Client: How does a binder grip a site that mixes greasy side chains with charges of both signs? My target is a DUF3221 domain-containing protein from Eubacteriales, possibly just one domain of it, and my binder is a nanobody.

Target: MAYGLINFFNDKNNVTFNAVIVEVKENSILVTPEEGSNELKSADLIVVSIREKTKIIDENKNKLAITDLKENQKVVIYYDGLIAESYPAQILNCHKIKLVS

Starting nanobody: DVQLVESGGGLVQPGGSLRLSCAYSGSGAILYAADWYRQAPGKERELVAGILVVSSTGADSTNYADSVKGRFTISRDSAKNTVYLQMNSLKPEDTAVYYCNAFVLRGGRIRNYWGQGTQVTVSS

Predicted structure:
Amino acid sequence: MAYGLINFFNDKNNVTFNAVIVEVKENSILVTPEEGSNELKSADLIVVSIREKTKIIDENKNKLAITDLKENQKVVIYYDGLIAESYPAQILNCHKIKLVS
Amino acid sequence: DVQLVESGGGLVQPGGSLRLSCAYSGSGAILYAADWYRQAPGKERELVAGILVVSSTGADSTNYADSVKGRFTISRDSAKNTVYLQMNSLKPEDTAVYYCNAFVLRGGRIRNYWGQGTQVTVSS
Repeated sequence: MAYGLINFFNDKNNVTFNAVIVEVKENSILVTPEEGSNELKSADLIVVSIREKTKIIDENKNKLAITDLKENQKVVIYYDGLIAESYPAQILNCHKIKLVS
Repeated sequence: DVQLVESGGGLVQPGGSLRLSCAYSGSGAILYAADWYRQAPGKERELVAGILVVSSTGADSTNYADSVKGRFTISRDSAKNTVYLQMNSLKPEDTAVYYCNAFVLRGGRIRNYWGQGTQVTVSS
């Protein structure tokens, strides 16, 4: 029985946190969670993978590309609530990144 | 603990094909995501292909480096606990050590594991 798989891949799980971009890479961003977030208790630095499914938007819901993101910008990360234990920690299933500006 | 075993590398002529396998083991191990990387001598390691398992749609999410798009295909067979990289239309520039990086859910935690690497050589 695949209980773990079913619970793990709950696509309706929409966990969010505010973060600041530390670095932009070709297929990911490195972020630090803002103070007060639960994610900061897990890790100071988190790599957020950007995949074809990942939507990047601004506050007006306009589509952005990863090349529109810059260091020190504030973002909201929308993900499945799971953070992989690597160094740095990783979010592999991020469905949306919202630029707050 | 989870074990990763890569296989399927070798020597092949330009235009040929190879299929790499990355088998993971361990009681209760469930694949969450996997990436194939490669590193040629004197070059930095680069991402080749990735697969994210998405249960809500039943369809996996895949991505590829521009240099391999259309020639390489990442896939998985959950019954065999294996991730594959099908490499077609191989070029000398594809010569590298290929590494599997798997993210495995076990006991409510996601951890990543690296294989030892398998050599692919494309030469006449």

Consultant: It has to cover the nonpolar surface while leaving the charged groups water or a partner. All structures and binding changes here are computed predictions, not measurements. Numbering runs sequentially along each chain, without an antibody scheme. Each mutant is built on and compared with the best design so far, the incumbent.

Client: Would I regret ordering F103L, L105K and R109K together in CDR3?

Consultant: F103 rests on target A84, Q90 and L92, L105 lies against target F8, and R109 forms a salt bridge with target E85. You probably would, as predicted binding gets worse. No reliable pose emerges. Shrinking the ring or putting a charge beside F8 could be responsible, but the edits can't be separated.

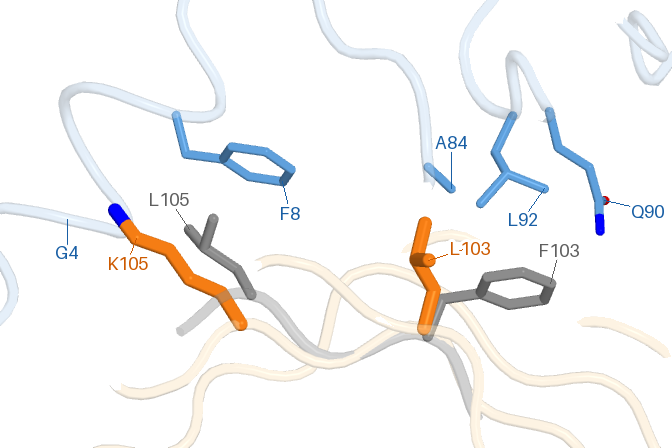
F103L and L105K near target F8, A84, Q90 and L92, with old side chains gray, new ones orange and target residues blue. Only one of the repeated predictions is pictured each time, with dashes for its possible hydrogen bonds; only those that persist from model to model count as bonds in the text.

Client: Verdict on D35F, L105F and R109L?

Consultant: D35, in CDR1, grazes target R51, while L105 and R109 meet target F8 and E85. The prediction is detrimental, with no dependable placement. Two charges facing opposite charges become greasy groups, which may be a poor trade.

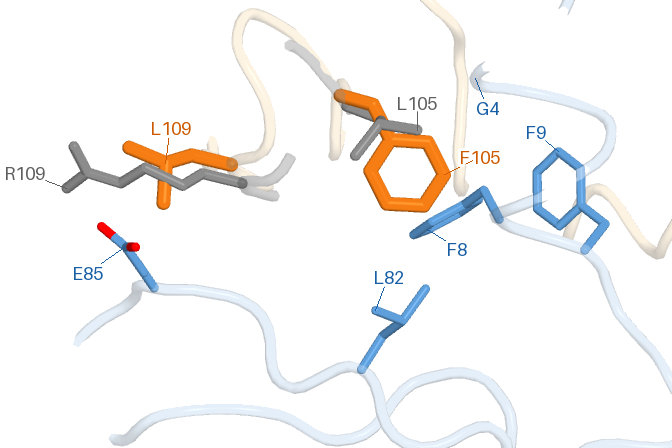
L105F and R109L near target F8, F9, L82 and E85.

Client: How does F103R alone change affinity?

Consultant: It replaces the ring on target A84, Q90 and L92, and is predicted to lower affinity. The complex becomes uncertain. A flexible, charged side chain presumably suits this largely nonpolar patch less well than a flat ring.

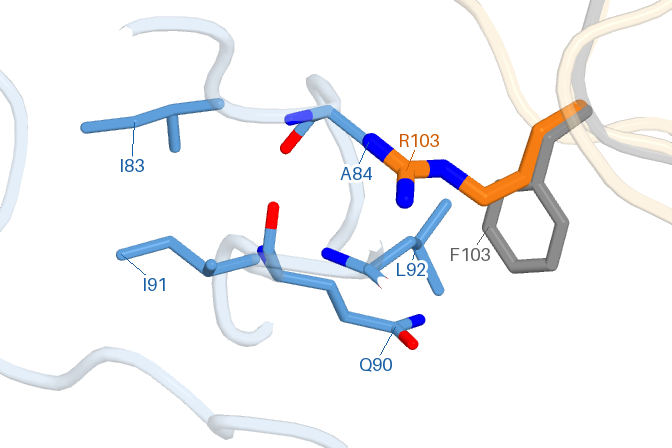
F103R near target A84, Q90 and L92.

Client: Can a mutant with I30V, F103N and L105Y out-bind the incumbent?

Consultant: I30, in CDR1, contacts target L5, and F103 and L105 have the partners already described. No, it is predicted to fall short, without a convincing pose. Small, polar asparagine at 103 is a suspect, though either companion edit may contribute.

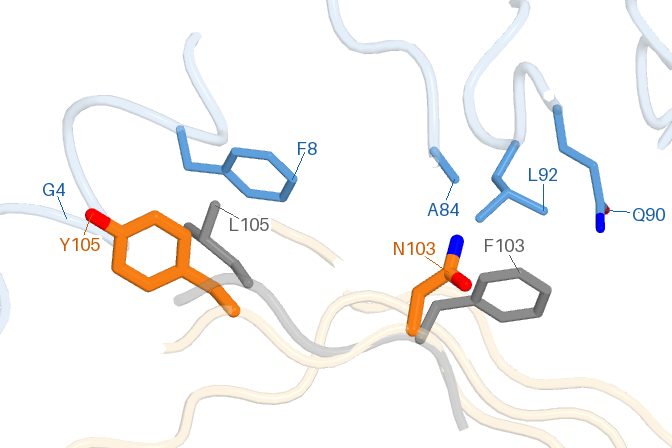
F103N and L105Y near target F8, A84, Q90 and L92.

Client: Could you help me understand the effect of I110V on recognition?

Consultant: I110, in CDR3, nestles against target L82 and A84 and makes a backbone-to-backbone hydrogen bond with target E85. Predicted recognition improves, so this becomes the incumbent. Valine keeps all those contacts. Binder N112 now meets target S86, while binder Y32 leaves target F8. Losing one carbon may let the loop settle closer.

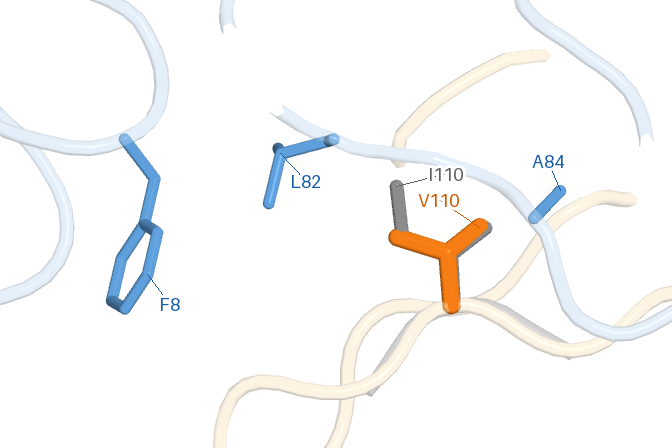
I110V near target F8, L82 and A84.

Client: Is Y32H with S55K something I'd regret ordering?

Consultant: Y32, in CDR1, lies against target F9, L82 and L92 and hydrogen-bonds to target D80. S55, in CDR2, brushes target F9. Probably, since modelled binding gets much worse and no trustworthy pose remains. Histidine is shorter and more polar than tyrosine and may not manage both jobs, but the lysine could also be at fault.

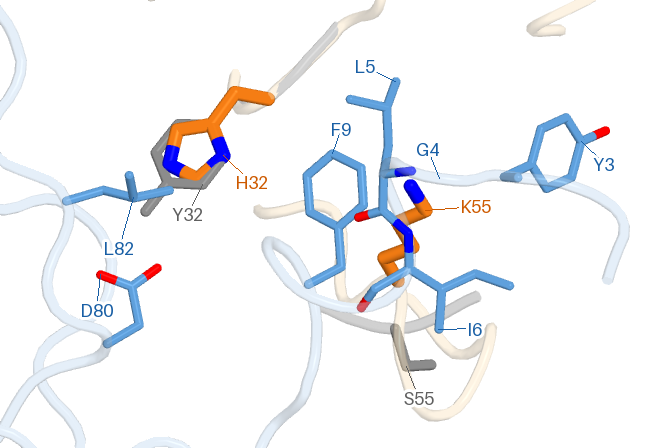
Y32H and S55K near target L5, F9, D80 and L82.

Client: Verdict on F103L by itself?

Consultant: The ring still covers target A84, Q90 and L92. The edit is predicted to be strongly detrimental, leaving the binder without a clear placement. Leucine is hydrophobic too, so the patch seems to need phenylalanine's size or flatness as well.

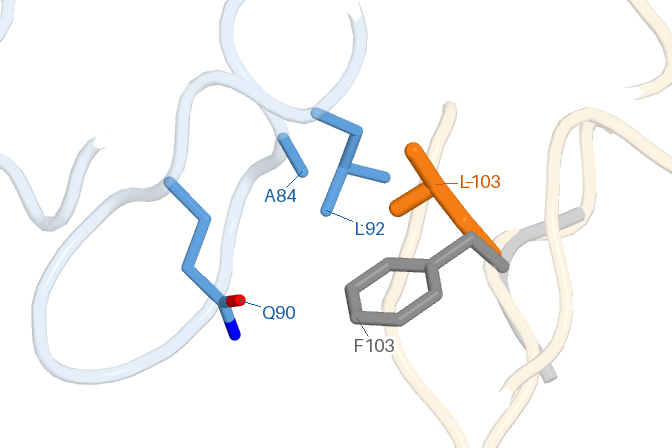
F103L near target A84, Q90 and L92.

Client: How do G50W and V54K in CDR2 change affinity?

Consultant: G50 has no steady partner, and V54 only skims target F9, D11, K53 and N93. Predicted affinity stays about the same, so neither edit is kept. W50 reaches target N27, and K54 forms a salt bridge with target D11. However, binder N63 loses its hydrogen bond to target R51, and binder Y32 trades target F9 for F8. Gains and losses may cancel.

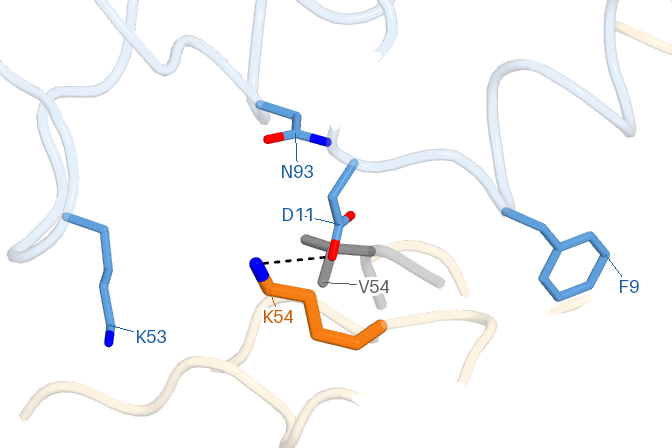
V54K near target F9, D11, K53 and N93.

Client: Can Y32L with F103M out-bind the incumbent?

Consultant: These replace the rings flanking target L92, including the one bonded to target D80. No, the mutant is predicted to fall far short, with no credible pose. Neither replacement is aromatic, and leucine cannot supply that hydrogen bond. Either loss might be enough.

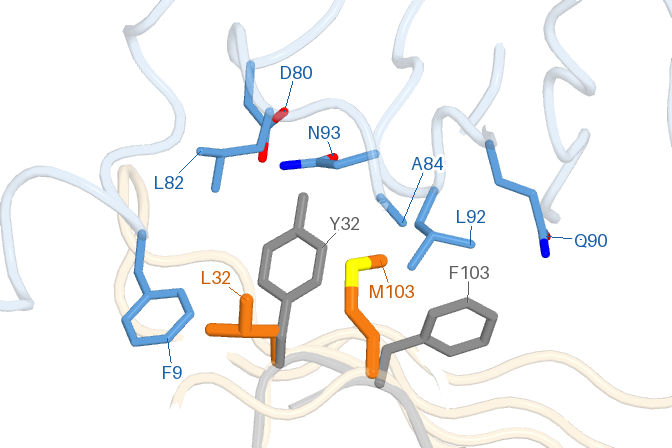
Y32L and F103M near target D80, L82, A84 and L92.

Client: I wonder what R111S does to recognition.

Consultant: R111, in CDR3, lies along target E85. Recognition suffers badly in the prediction, and the pose is unresolved. Serine probably lacks the reach to cover the glutamate, and it offers no complementary charge.

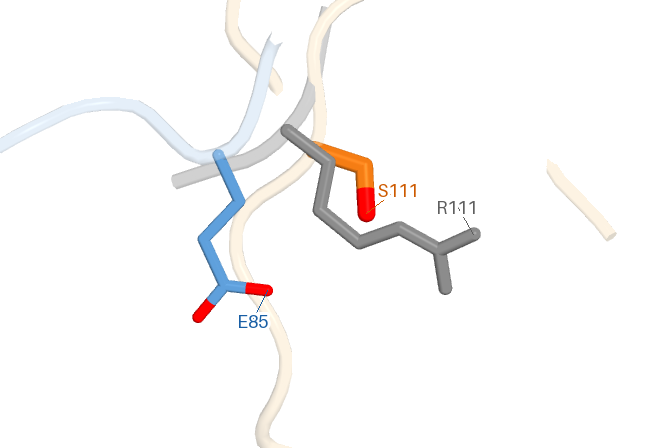
R111S near target E85.

Client: Would I regret ordering L31P with V53R?

Consultant: L31, in CDR1, has a glancing contact with target F9, and V53, in CDR2, sits against that same ring. Probably, because predicted binding drops sharply, with no reliable pose. Proline may distort CDR1, or arginine may be a poor replacement for a compact nonpolar contact.

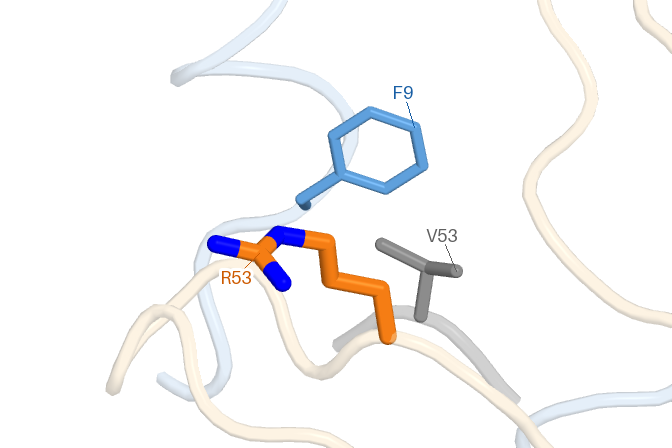
V53R near target F9.

Client: Verdict on S56G?

Consultant: S56, in CDR2, contacts target I6. The prediction is strongly detrimental, and the binder finds no definite position. So small a contact hardly explains that. Glycine may make the loop too flexible.

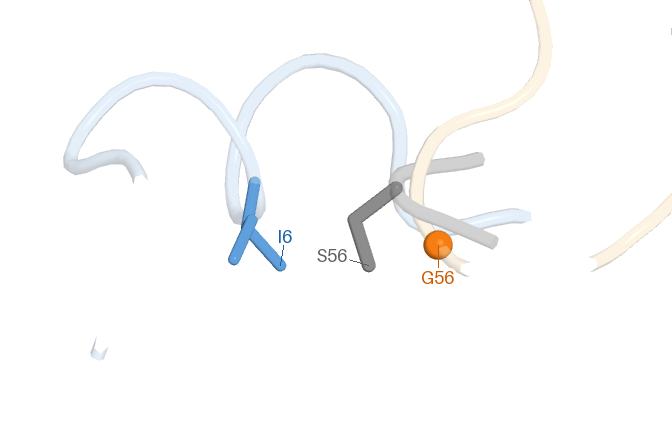
S56G near target I6.

Client: How do V53I and N112L change affinity?

Consultant: V53 rests on target F9, and N112, in CDR3, on target S86. Together the edits are expected to lower affinity greatly, and no dependable complex forms. The extra carbon at 53 may crowd the interface, or leucine may suit its polar neighbour poorly.

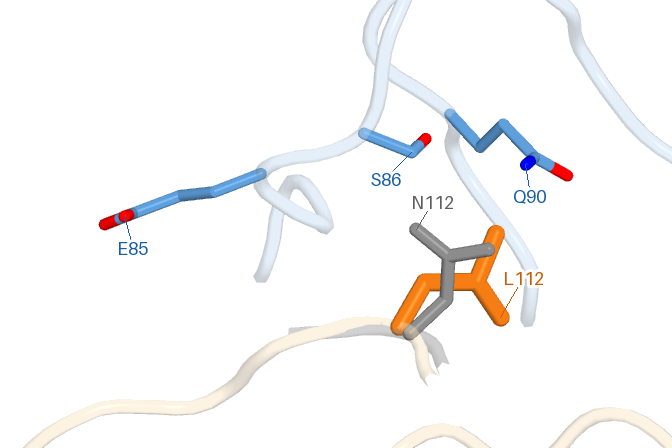
N112L near target E85, S86 and Q90.

Client: Can V54D, S55P and S56K together out-bind the incumbent?

Consultant: V54 and S55 only graze the target around F9, while S56 contacts target I6. Yes, the mutant is predicted to bind better, and all three edits carry forward. Yet the new contacts are faint: D54 brushes target N93, P55 target D80, L82 and N93, and K56 target N13. Binder Y32 and L105 even lose target F9 and F8, respectively. Contacts don't explain the gain. Proline might steady CDR2, but no edit can take individual credit.

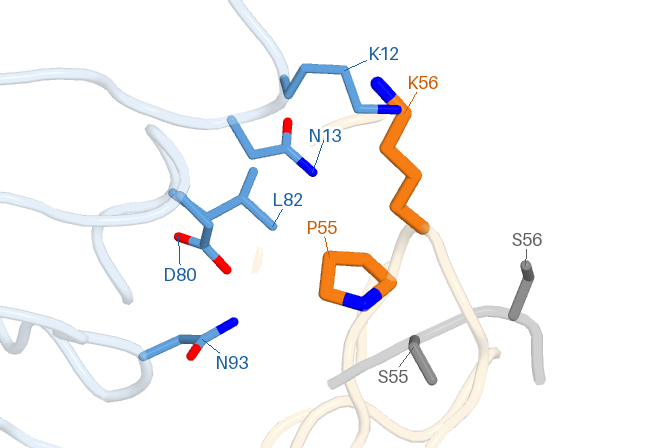
S55P and S56K near target N13, D80, L82 and N93.

Client: Help me understand how Y32H, D54H and F103L affect recognition.

Consultant: Y32 bonds to target D80 and covers target L82 and L92, D54 skims target N93, and F103 occupies its usual patch. Predicted recognition suffers severely, with no convincing pose. F103L was damaging alone and could account for this, so we learn little about the histidines.

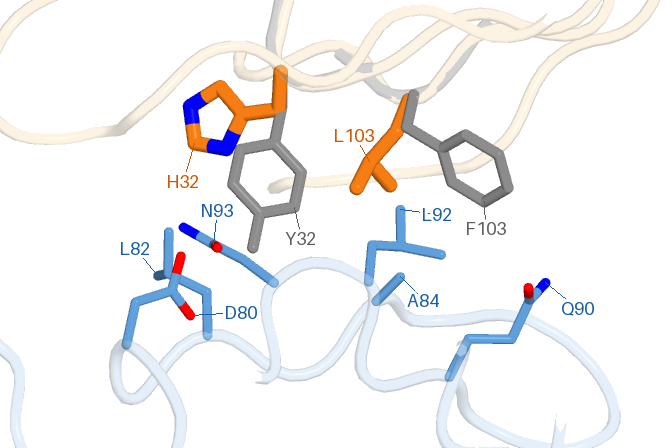
Y32H and F103L near target D80, L82, A84 and L92.

Client: Is R111K an order I'd regret?

Consultant: In this incumbent, R111 both lies along target E85 and forms a salt bridge with it. Not really, as predicted binding is essentially unchanged, though the incumbent keeps its arginine. Lysine holds the contact without the bridge. Considering the serine result, a long, positive side chain seems to matter more than that particular bond.

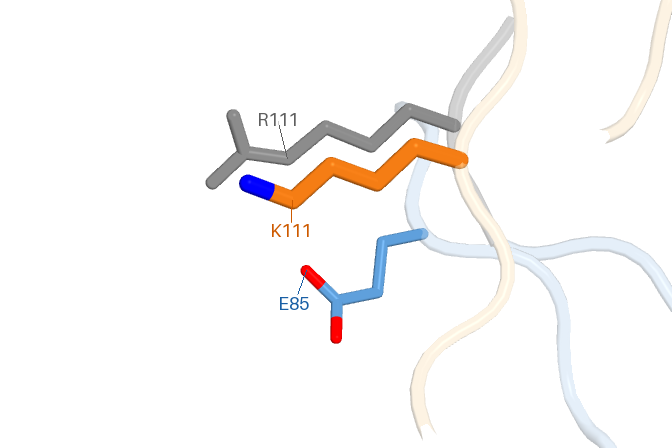
R111K near target E85.

Client: Verdict on L52A with N112S?

Consultant: L52, in CDR2, presses on target R51, L92 and N93, while N112 now only brushes target E85 and S86. The pair is predicted to be strongly beneficial and is kept. The pose shifts, with A52 retaining only target R51 and S112 settling on target S86. Binder Y32 gains packing and a hydrogen bond with target N93, and binder A33 reaches target L92. Smaller side chains may let CDR1 move in, although neither edit is seen alone.

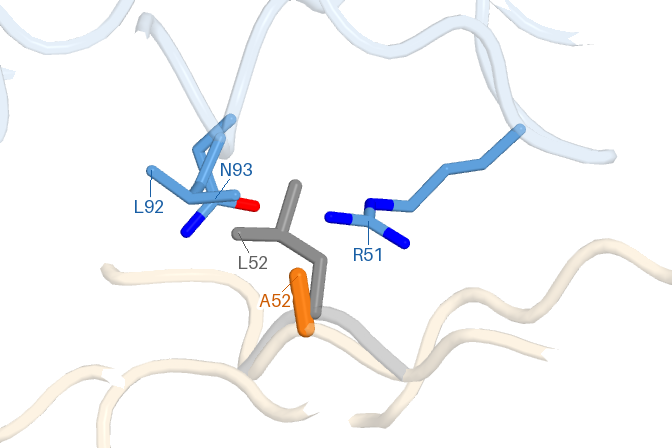
L52A near target R51, L92 and N93.

Client: Which design is best overall?

Consultant: That last mutant, carrying L52A, V54D, S55P, S56K, I110V and N112S. It is predicted to bind far better than the start, with a confidently modelled interface.

Final nanobody: DVQLVESGGGLVQPGGSLRLSCAYSGSGAILYAADWYRQAPGKERELVAGIAVDPKTGADSTNYADSVKGRFTISRDSAKNTVYLQMNSLKPEDTAVYYCNAFVLRGGRVRSYWGQGTQVTVSS

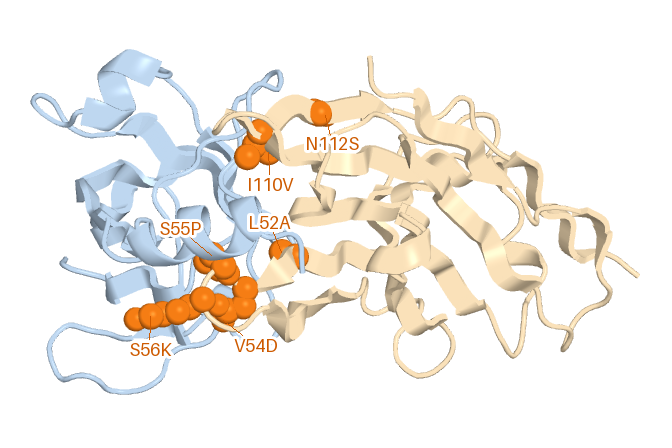
The whole final complex, with the target pale blue, the binder pale orange and side chains that differ from the start as orange spheres.

Client: So what does this target want from a binder?

Consultant: The predictions favor two aromatic rings around target L92. F103 has the firmest support, since both leucine and arginine hurt on their own. Y32 combines nonpolar packing with hydrogen bonds to target D80 and N93, though it is never edited alone. Binder I30, P55 and L105 cover target L5 and F9.

Near target E85, they favor long, positive side chains, with R109 forming a salt bridge and either arginine or lysine at 111. Between them, compact V110 covers target L82 and A84 and maintains the backbone bond. Small residues at 52 and 112 are favored as a pair, as is the aspartate, proline and lysine stretch at 54 to 56.

In the final model, binder D35 pairs with target R51, and framework residues 60 to 64 hydrogen-bond to target N27, R51, E52 and K53. Binder D66 bonds to target E26 through backbone but brings like charges close, a possible weakness that remains untested.

The predictions argue against losing the ring at 103, shortening 111 to serine or putting glycine at 56. Larger residues at 53 also look risky, although that evidence comes only from combined edits.